# A nanobody on a Copia-like N-terminal domain: reading the interface residue by residue

## The target and its site

The target is a Copia-like N-terminal domain from a retrotransposon protein of *Brassica oleracea* var. *oleracea*, possibly one domain of a longer chain. Copia elements are mobile DNA sequences that spread through an RNA copy.

Target sequence: MANIEKLQFPALKITGESYIGWVTNVKPYIVMKKITETVKIGNKSSPEHIAEAIIFLKKHLDENLTHDYARVEDSAELWQTLKERFDNQREVNLPHAL

The binder is a nanobody, numbered here sequentially along its chain rather than by an antibody scheme.

Starting binder sequence: QVQLQESGGGLVQAGESLRLSCAASGGTFGVILLGWFRQAPGKEREFVASINVYRGSTYAMDFVKGRFTISRDNSKNTLYLQMNSLKPEDTAVYYCAASYGSHGQRSESYYDYWGQGTQVTVSS

The site on the target combines two helical stretches, H67 to Y69 and E77 to R85, with the loops around I41 and G42 and from R71 to D74. It is strongly charged. D68, E73, D74, E77 and E84 are acidic, R71 and R85 are basic, and I41, V72 and Y69 offer smaller apolar or aromatic surfaces between them.

In the starting model, binder CDR1 lies along Y69, V72, T81 and R85. In CDR2, N52 hydrogen-bonds to target E77, R55 forms salt bridges with D74 and E77, and Y54 rests against the second helix. CDR3 covers R71 and E73. All structures and binding effects described here are model predictions, and experiments could show something different.

## CDR1 and CDR2 against the helices

The first variant carries G30->L + Y54->I. My guess is that this pair strengthens binding, by a plain margin. In CDR1, G30 offers only backbone hydrogen bonds to target Y69 and T81; L30 instead lays a side chain against D68 and Y69. In CDR2, Y54 touches I41, Q80, T81 and E84, while the smaller I54 keeps only Q80 and T81. The whole pose shifts as well: binder F29 now makes a backbone hydrogen bond to T81 and leans on R85, and R55 reaches I41, while T28, I32 and Y100 each give up a contact. A likely contributor is the new apolar surface beside Y69, but the two mutations arrive together and the credit cannot be divided. Both are carried forward in the current lead.

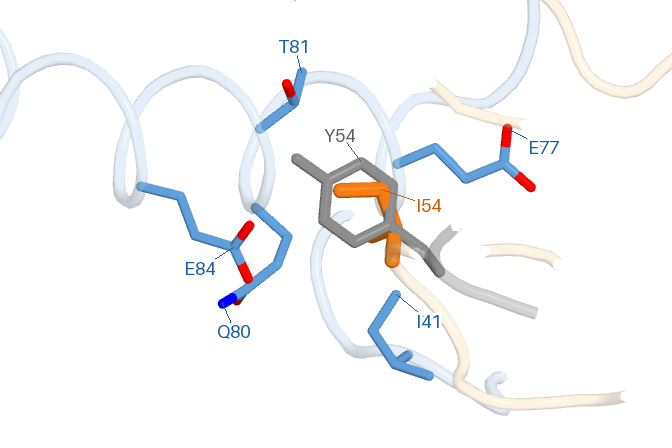
Close-up of Y54->I, with the old side chain in gray, the new one in orange, and target residues I41, E77, Q80, T81 and E84 in blue. In every panel, a dashed line is a polar contact in that particular model; the discussion ignores those that don't recur across predictions.

The next variant is L30->E. The complex formed by the target and the binder bearing L30->E is likely far looser than with the current lead. L30 sits against target D68 and Y69. With glutamate there, the model no longer settles on a trustworthy arrangement, so no new contacts can be read. The probable problem is charge: glutamate swaps an apolar side chain for a negative one next to the equally negative D68. L30 stays.

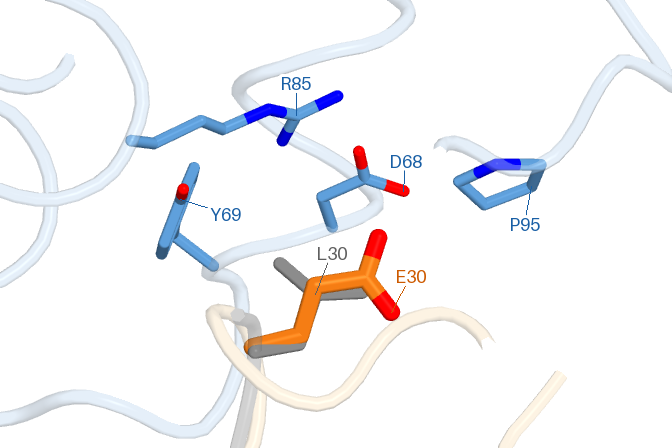
Close-up of L30->E laid onto the earlier design's pose, with target residues D68, Y69, R85 and P95.

## CDR2 at the acidic edge

The next variant is R55->F. The model suggests that this mutation leaves affinity for the target far lower than before. R55 forms salt bridges with target D74 and E77 and also lies against I41 and E77. Phenylalanine leaves the interface without a dependable predicted pose. It can offer apolar contact but no positive charge, which probably matters most beside two acids. R55 is kept.

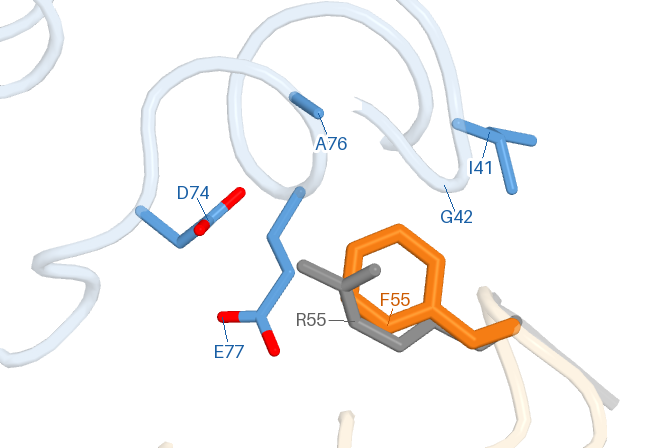
Close-up of R55->F, with target residues I41, G42, D74, A76 and E77.

Next comes N52->Y, also in CDR2. The N52->Y variant's affinity probably sinks far below that of the current lead. N52 hydrogen-bonds to target E77, and once tyrosine replaces it the modelled interface becomes unreliable. Tyrosine is polar at its tip, so size is the likelier culprit: a large ring now has to fit where a small side chain sat. N52 remains.

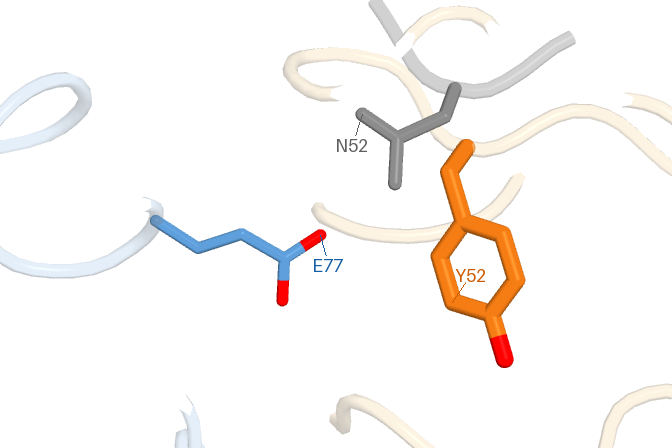
Close-up of N52->Y, with target residue E77.

The next variant joins R55->G + D112->G, in CDR2 and CDR3. My guess is that the pair weakens binding severely. R55 holds D74 and E77 as before, while binder D112 forms a salt bridge with target R71. Glycine has no side chain to replace either charge, and the model finds no pose it can trust. Losing those charges is a reasonable explanation, though the share owed to D112 cannot be isolated. Neither mutation is kept.

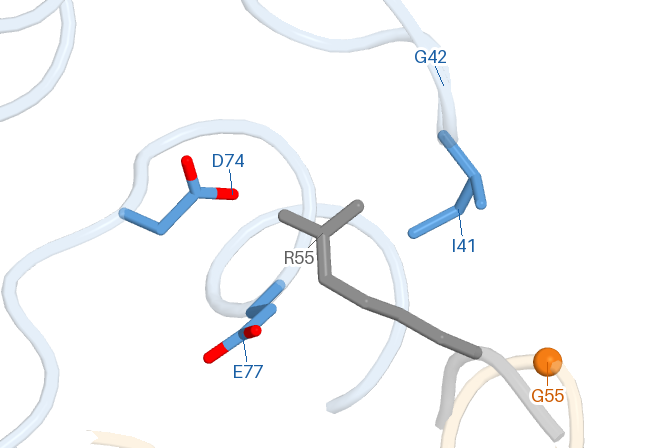
Close-up of R55->G laid onto the earlier design's pose, with target residues I41, G42, D74 and E77.

## From D68 and Y69 to D74

Y100->R changes a CDR3 residue. The complex formed by the target and the binder bearing Y100->R is likely tighter than with the current lead, by a plain margin. Y100 has only slight contact with target R71 and V72. R100 places its positive charge near that of R71, which on its own should be unfavorable. The modelled contacts therefore don't explain the gain. R100 nevertheless joins the current lead.

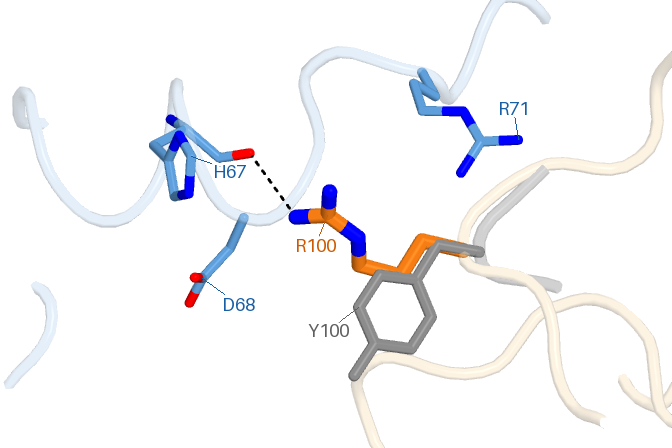
Close-up of Y100->R, with target residues H67, D68 and R71.

Position 30 returns with L30->M. The model suggests that this mutation leaves affinity for the target about where it was. M30 rests against D68 and Y69 just as L30 does. Both side chains are apolar and similar in size, which probably makes them interchangeable here. The lead keeps leucine.

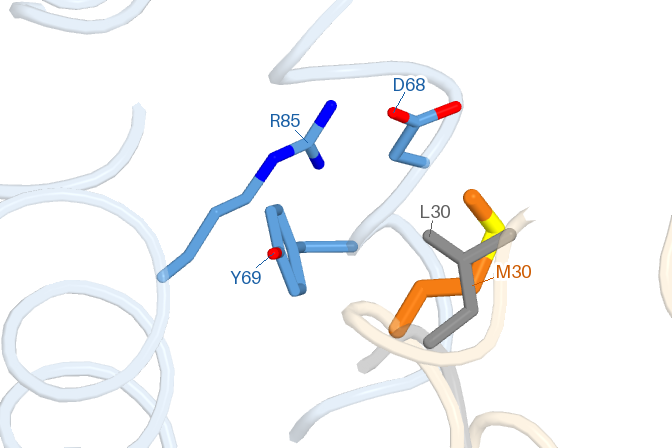
Close-up of L30->M, with target residues D68, Y69 and R85.

The next variant is R55->D. Its affinity probably sinks far below that of the current lead. R55 still forms its salt bridges with target D74 and E77, and aspartate reverses the charge facing them. No reliable pose emerges, and repulsion among the acids is the likely reason. R55 stays.

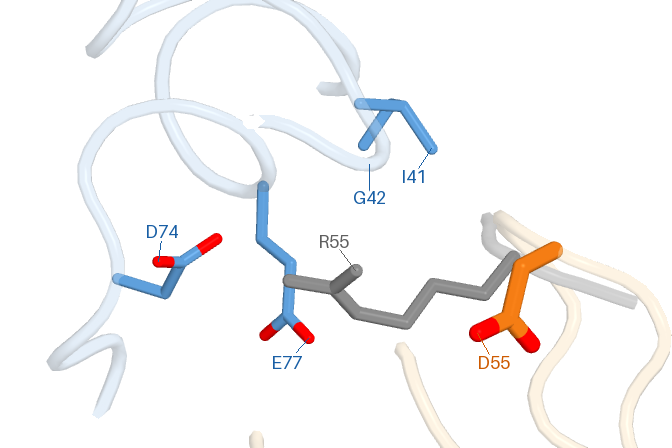
Close-up of R55->D laid onto the earlier design's pose, with target residues I41, G42, D74 and E77.

## CDR3 around R71, with CDR1 behind it

The next variant carries S99->Y + Y110->S, both in CDR3. My guess is that the pair weakens binding severely. S99 has only marginal contact with target R71, whereas Y110 makes a backbone hydrogen bond to R71 and lies against it. The model gives no dependable pose for the double variant. The added bulk at 99 or the lost ring at 110 could be responsible, and nothing here separates them. Both original residues remain.

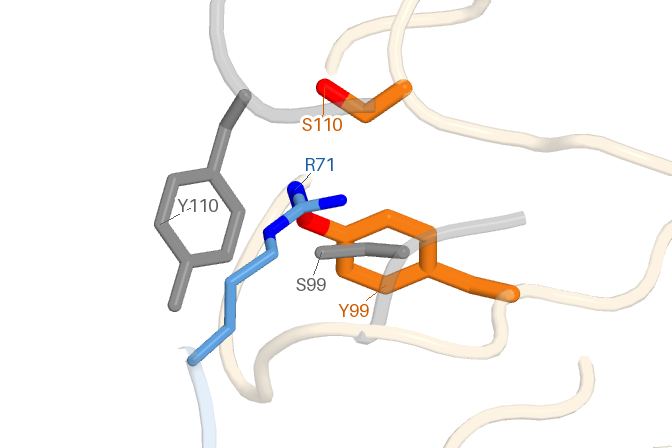
Close-up of S99->Y + Y110->S, with target residue R71.

L34->Y + Y110->T comes next. The complex formed by the target and the binder bearing both mutations is likely tighter than with the current lead, again by a plain margin. Position 34, in CDR1, has no lasting contact with the target before or after. T110 keeps the backbone hydrogen bond to R71 but gives up the ring's contact with it. Meanwhile, binder R100 no longer sits close to the like-charged R71, and that relief may help. The two mutations cannot be credited separately, and both are carried forward.

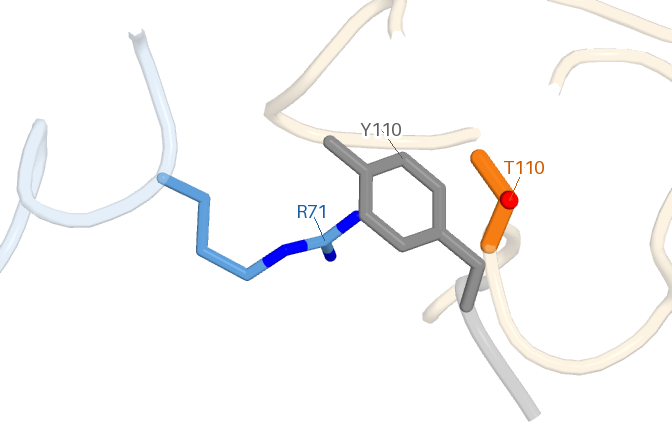
Close-up of Y110->T, with target residue R71.

The next variant pairs L30->F + S102->Y, in CDR1 and CDR3. The model suggests that the pair leaves affinity for the target far lower than before. L30 lies against D68 and Y69, and S102 hydrogen-bonds to target E77. With both replaced, the predicted interface is no longer trustworthy. Each mutation brings in a bulky ring, so crowding is plausible, but which one does the harm is unknown. The lead keeps L30 and S102.

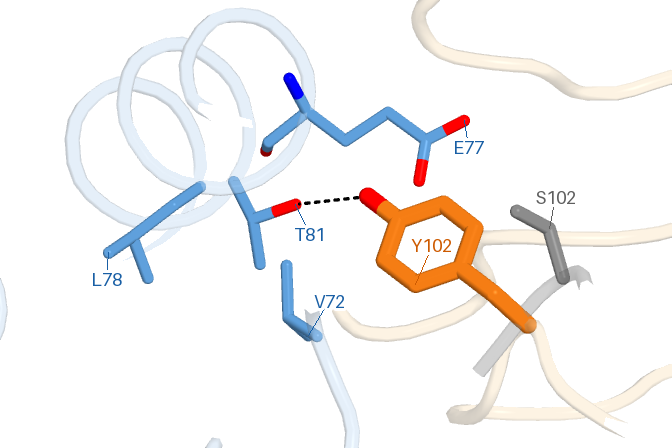
Close-up of S102->Y, with target residues V72, E77, L78 and T81.

## CDR2 and F29 across the helix and loop

I54->L is a small change in CDR2. The variant's affinity probably stays about level with the current lead. Both I54 and L54 rest against target E77, Q80 and T81, and the only other change is that binder I32 loses its contact with T81. Two apolar side chains of equal size plausibly do the same job. Isoleucine stays.

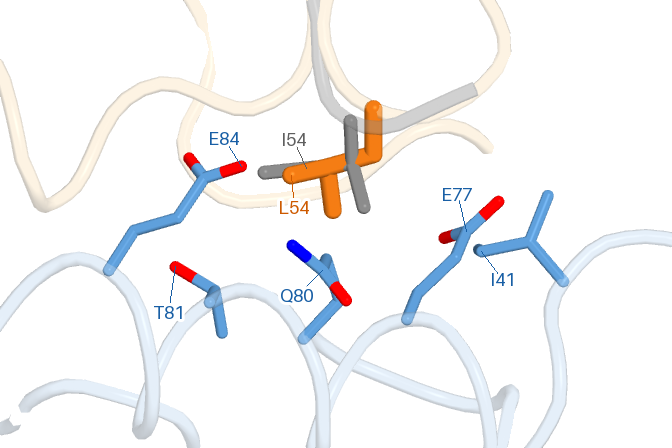
Close-up of I54->L, with target residues I41, E77, Q80, T81 and E84.

The next variant carries F29->S + R55->K. My guess is that the pair weakens binding severely. K55 retains the salt bridges with D74 and E77 and the contacts with I41 and E77. S29 keeps the backbone hydrogen bond to T81 but loses the aromatic contact with target R85. That loss is the clearest difference, so it is the leading suspect, although the pair does not prove it. Both F29 and R55 are retained.

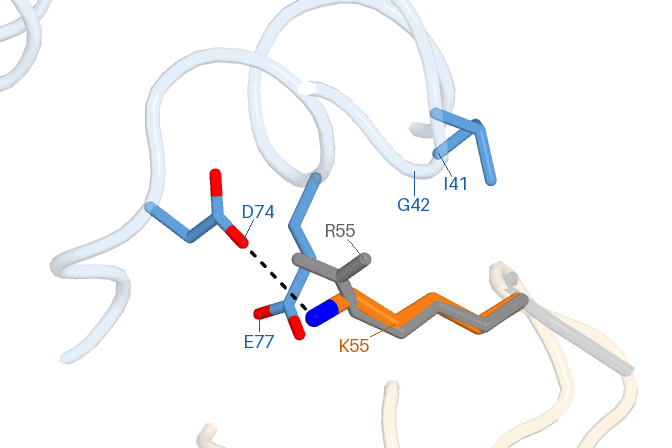
Close-up of R55->K, with target residues I41, G42, D74 and E77.

R55->A + D112->N follows. The complex formed by the target and the binder bearing both is likely looser than with the current lead, plainly so. A55 keeps only a faint contact with I41 and none of arginine's salt bridges. N112 replaces D112's salt bridge to R71 with a hydrogen bond. Both changes remove charge pairing, which probably underlies the drop, but their shares are unknown. Neither is adopted.

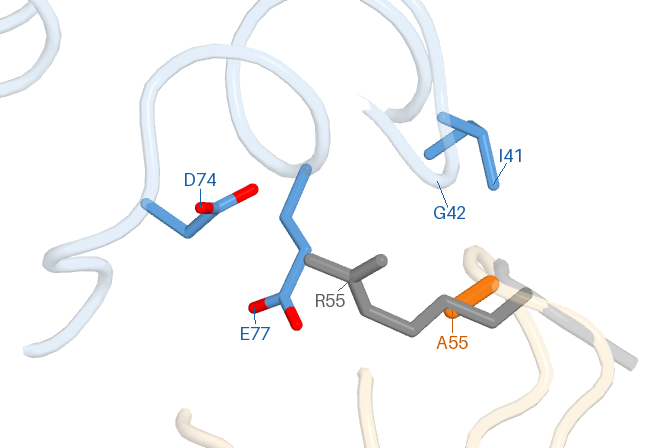
Close-up of R55->A, with target residues I41, G42, D74 and E77.

## CDR3 along R71 and E73

The next variant makes three CDR3 changes, G101->T + H103->R + D112->E. The model suggests that together they leave affinity for the target plainly higher than before. G101 has little contact with R71; T101 uses its side chain to hydrogen-bond to the R71 backbone and rests against that residue. H103 only grazes target E73, while R103 forms a salt bridge with it. E112 preserves D112's salt bridge to R71 and adds closer contact. Elsewhere, R100 gains a hydrogen bond to the backbone of D68, and I32 exchanges T81 for E77. Better charge pairing is a likely part of the gain, though no single mutation can claim it. All three enter the current lead.

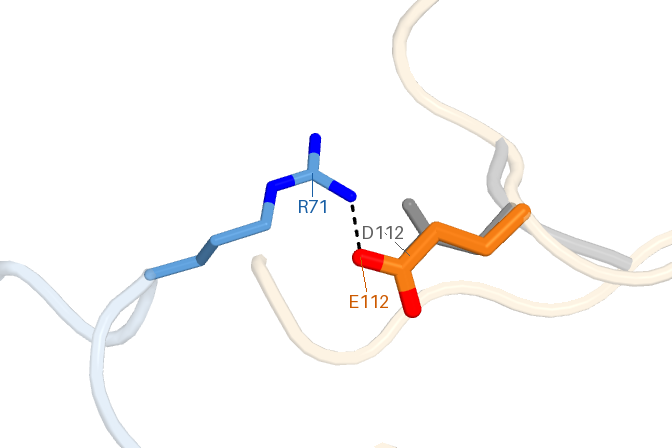
Close-up of D112->E, with target residue R71.

The next variant is S109->D. Its affinity probably stays about level with the current lead. Both serine and aspartate have only marginal contact with target R71, so the added charge probably has little to act on. S109 remains.

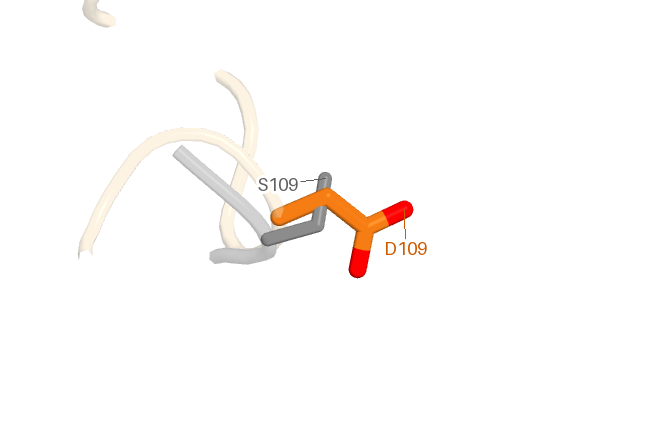
Close-up of S109->D, where no target residue is close enough to be drawn.

The overall best is therefore the lead carrying G101->T + H103->R + D112->E on top of the earlier accepted mutations: G30->L, Y54->I, Y100->R, L34->Y and Y110->T. It is predicted to bind far better than the starting nanobody, through a confidently modelled interface.

Final binder sequence: QVQLQESGGGLVQAGESLRLSCAASGGTFLVILYGWFRQAPGKEREFVASINVIRGSTYAMDFVKGRFTISRDNSKNTLYLQMNSLKPEDTAVYYCAASRTSRGQRSESTYEYWGQGTQVTVSS

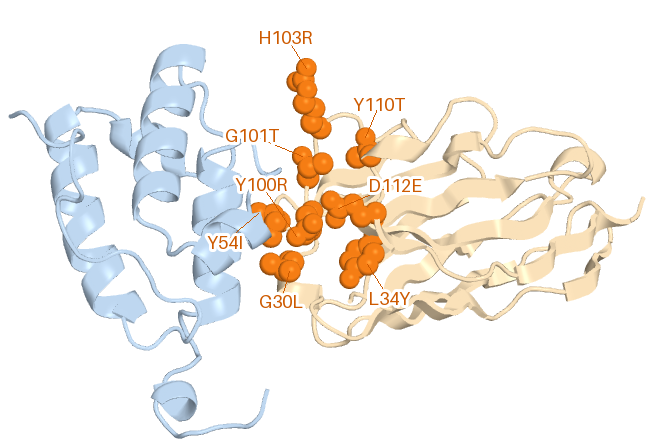
The whole final complex, with the target in pale blue, the binder in pale orange, and side chains that differ from the start as orange spheres.

## What this target wants from a binder

The predictions favor matching the target's charges while keeping modest apolar contacts between them. At binder position 55, they favor arginine facing D74 and E77. Phenylalanine and aspartate each fail there alone; glycine, alanine and lysine appear only in losing pairs, so their own effects are less certain. Position 52 favors a small polar asparagine near E77 and disfavors tyrosine.

Against D68 and Y69, position 30 suits leucine or methionine, and an acid should be avoided. Phenylalanine there is doubtful, since it was tried only alongside S102->Y. Position 54 accepts isoleucine or leucine against E77, Q80 and T81. F29 looks worth keeping beside R85, though that evidence comes from a pair.

In CDR3, the favored set places an acid at 112 toward R71, arginine at 103 toward E73, and threonine at 101 beside R71. These gains came together, so their individual value is open. Arginine at 100 is favored on its own, for reasons the contacts leave unclear. Threonine at 110 is acceptable alongside Y34, while position 109 seems indifferent to serine or aspartate. Above all, the predictions advise against placing negative charge beside the target's acids, or a large ring in place of N52.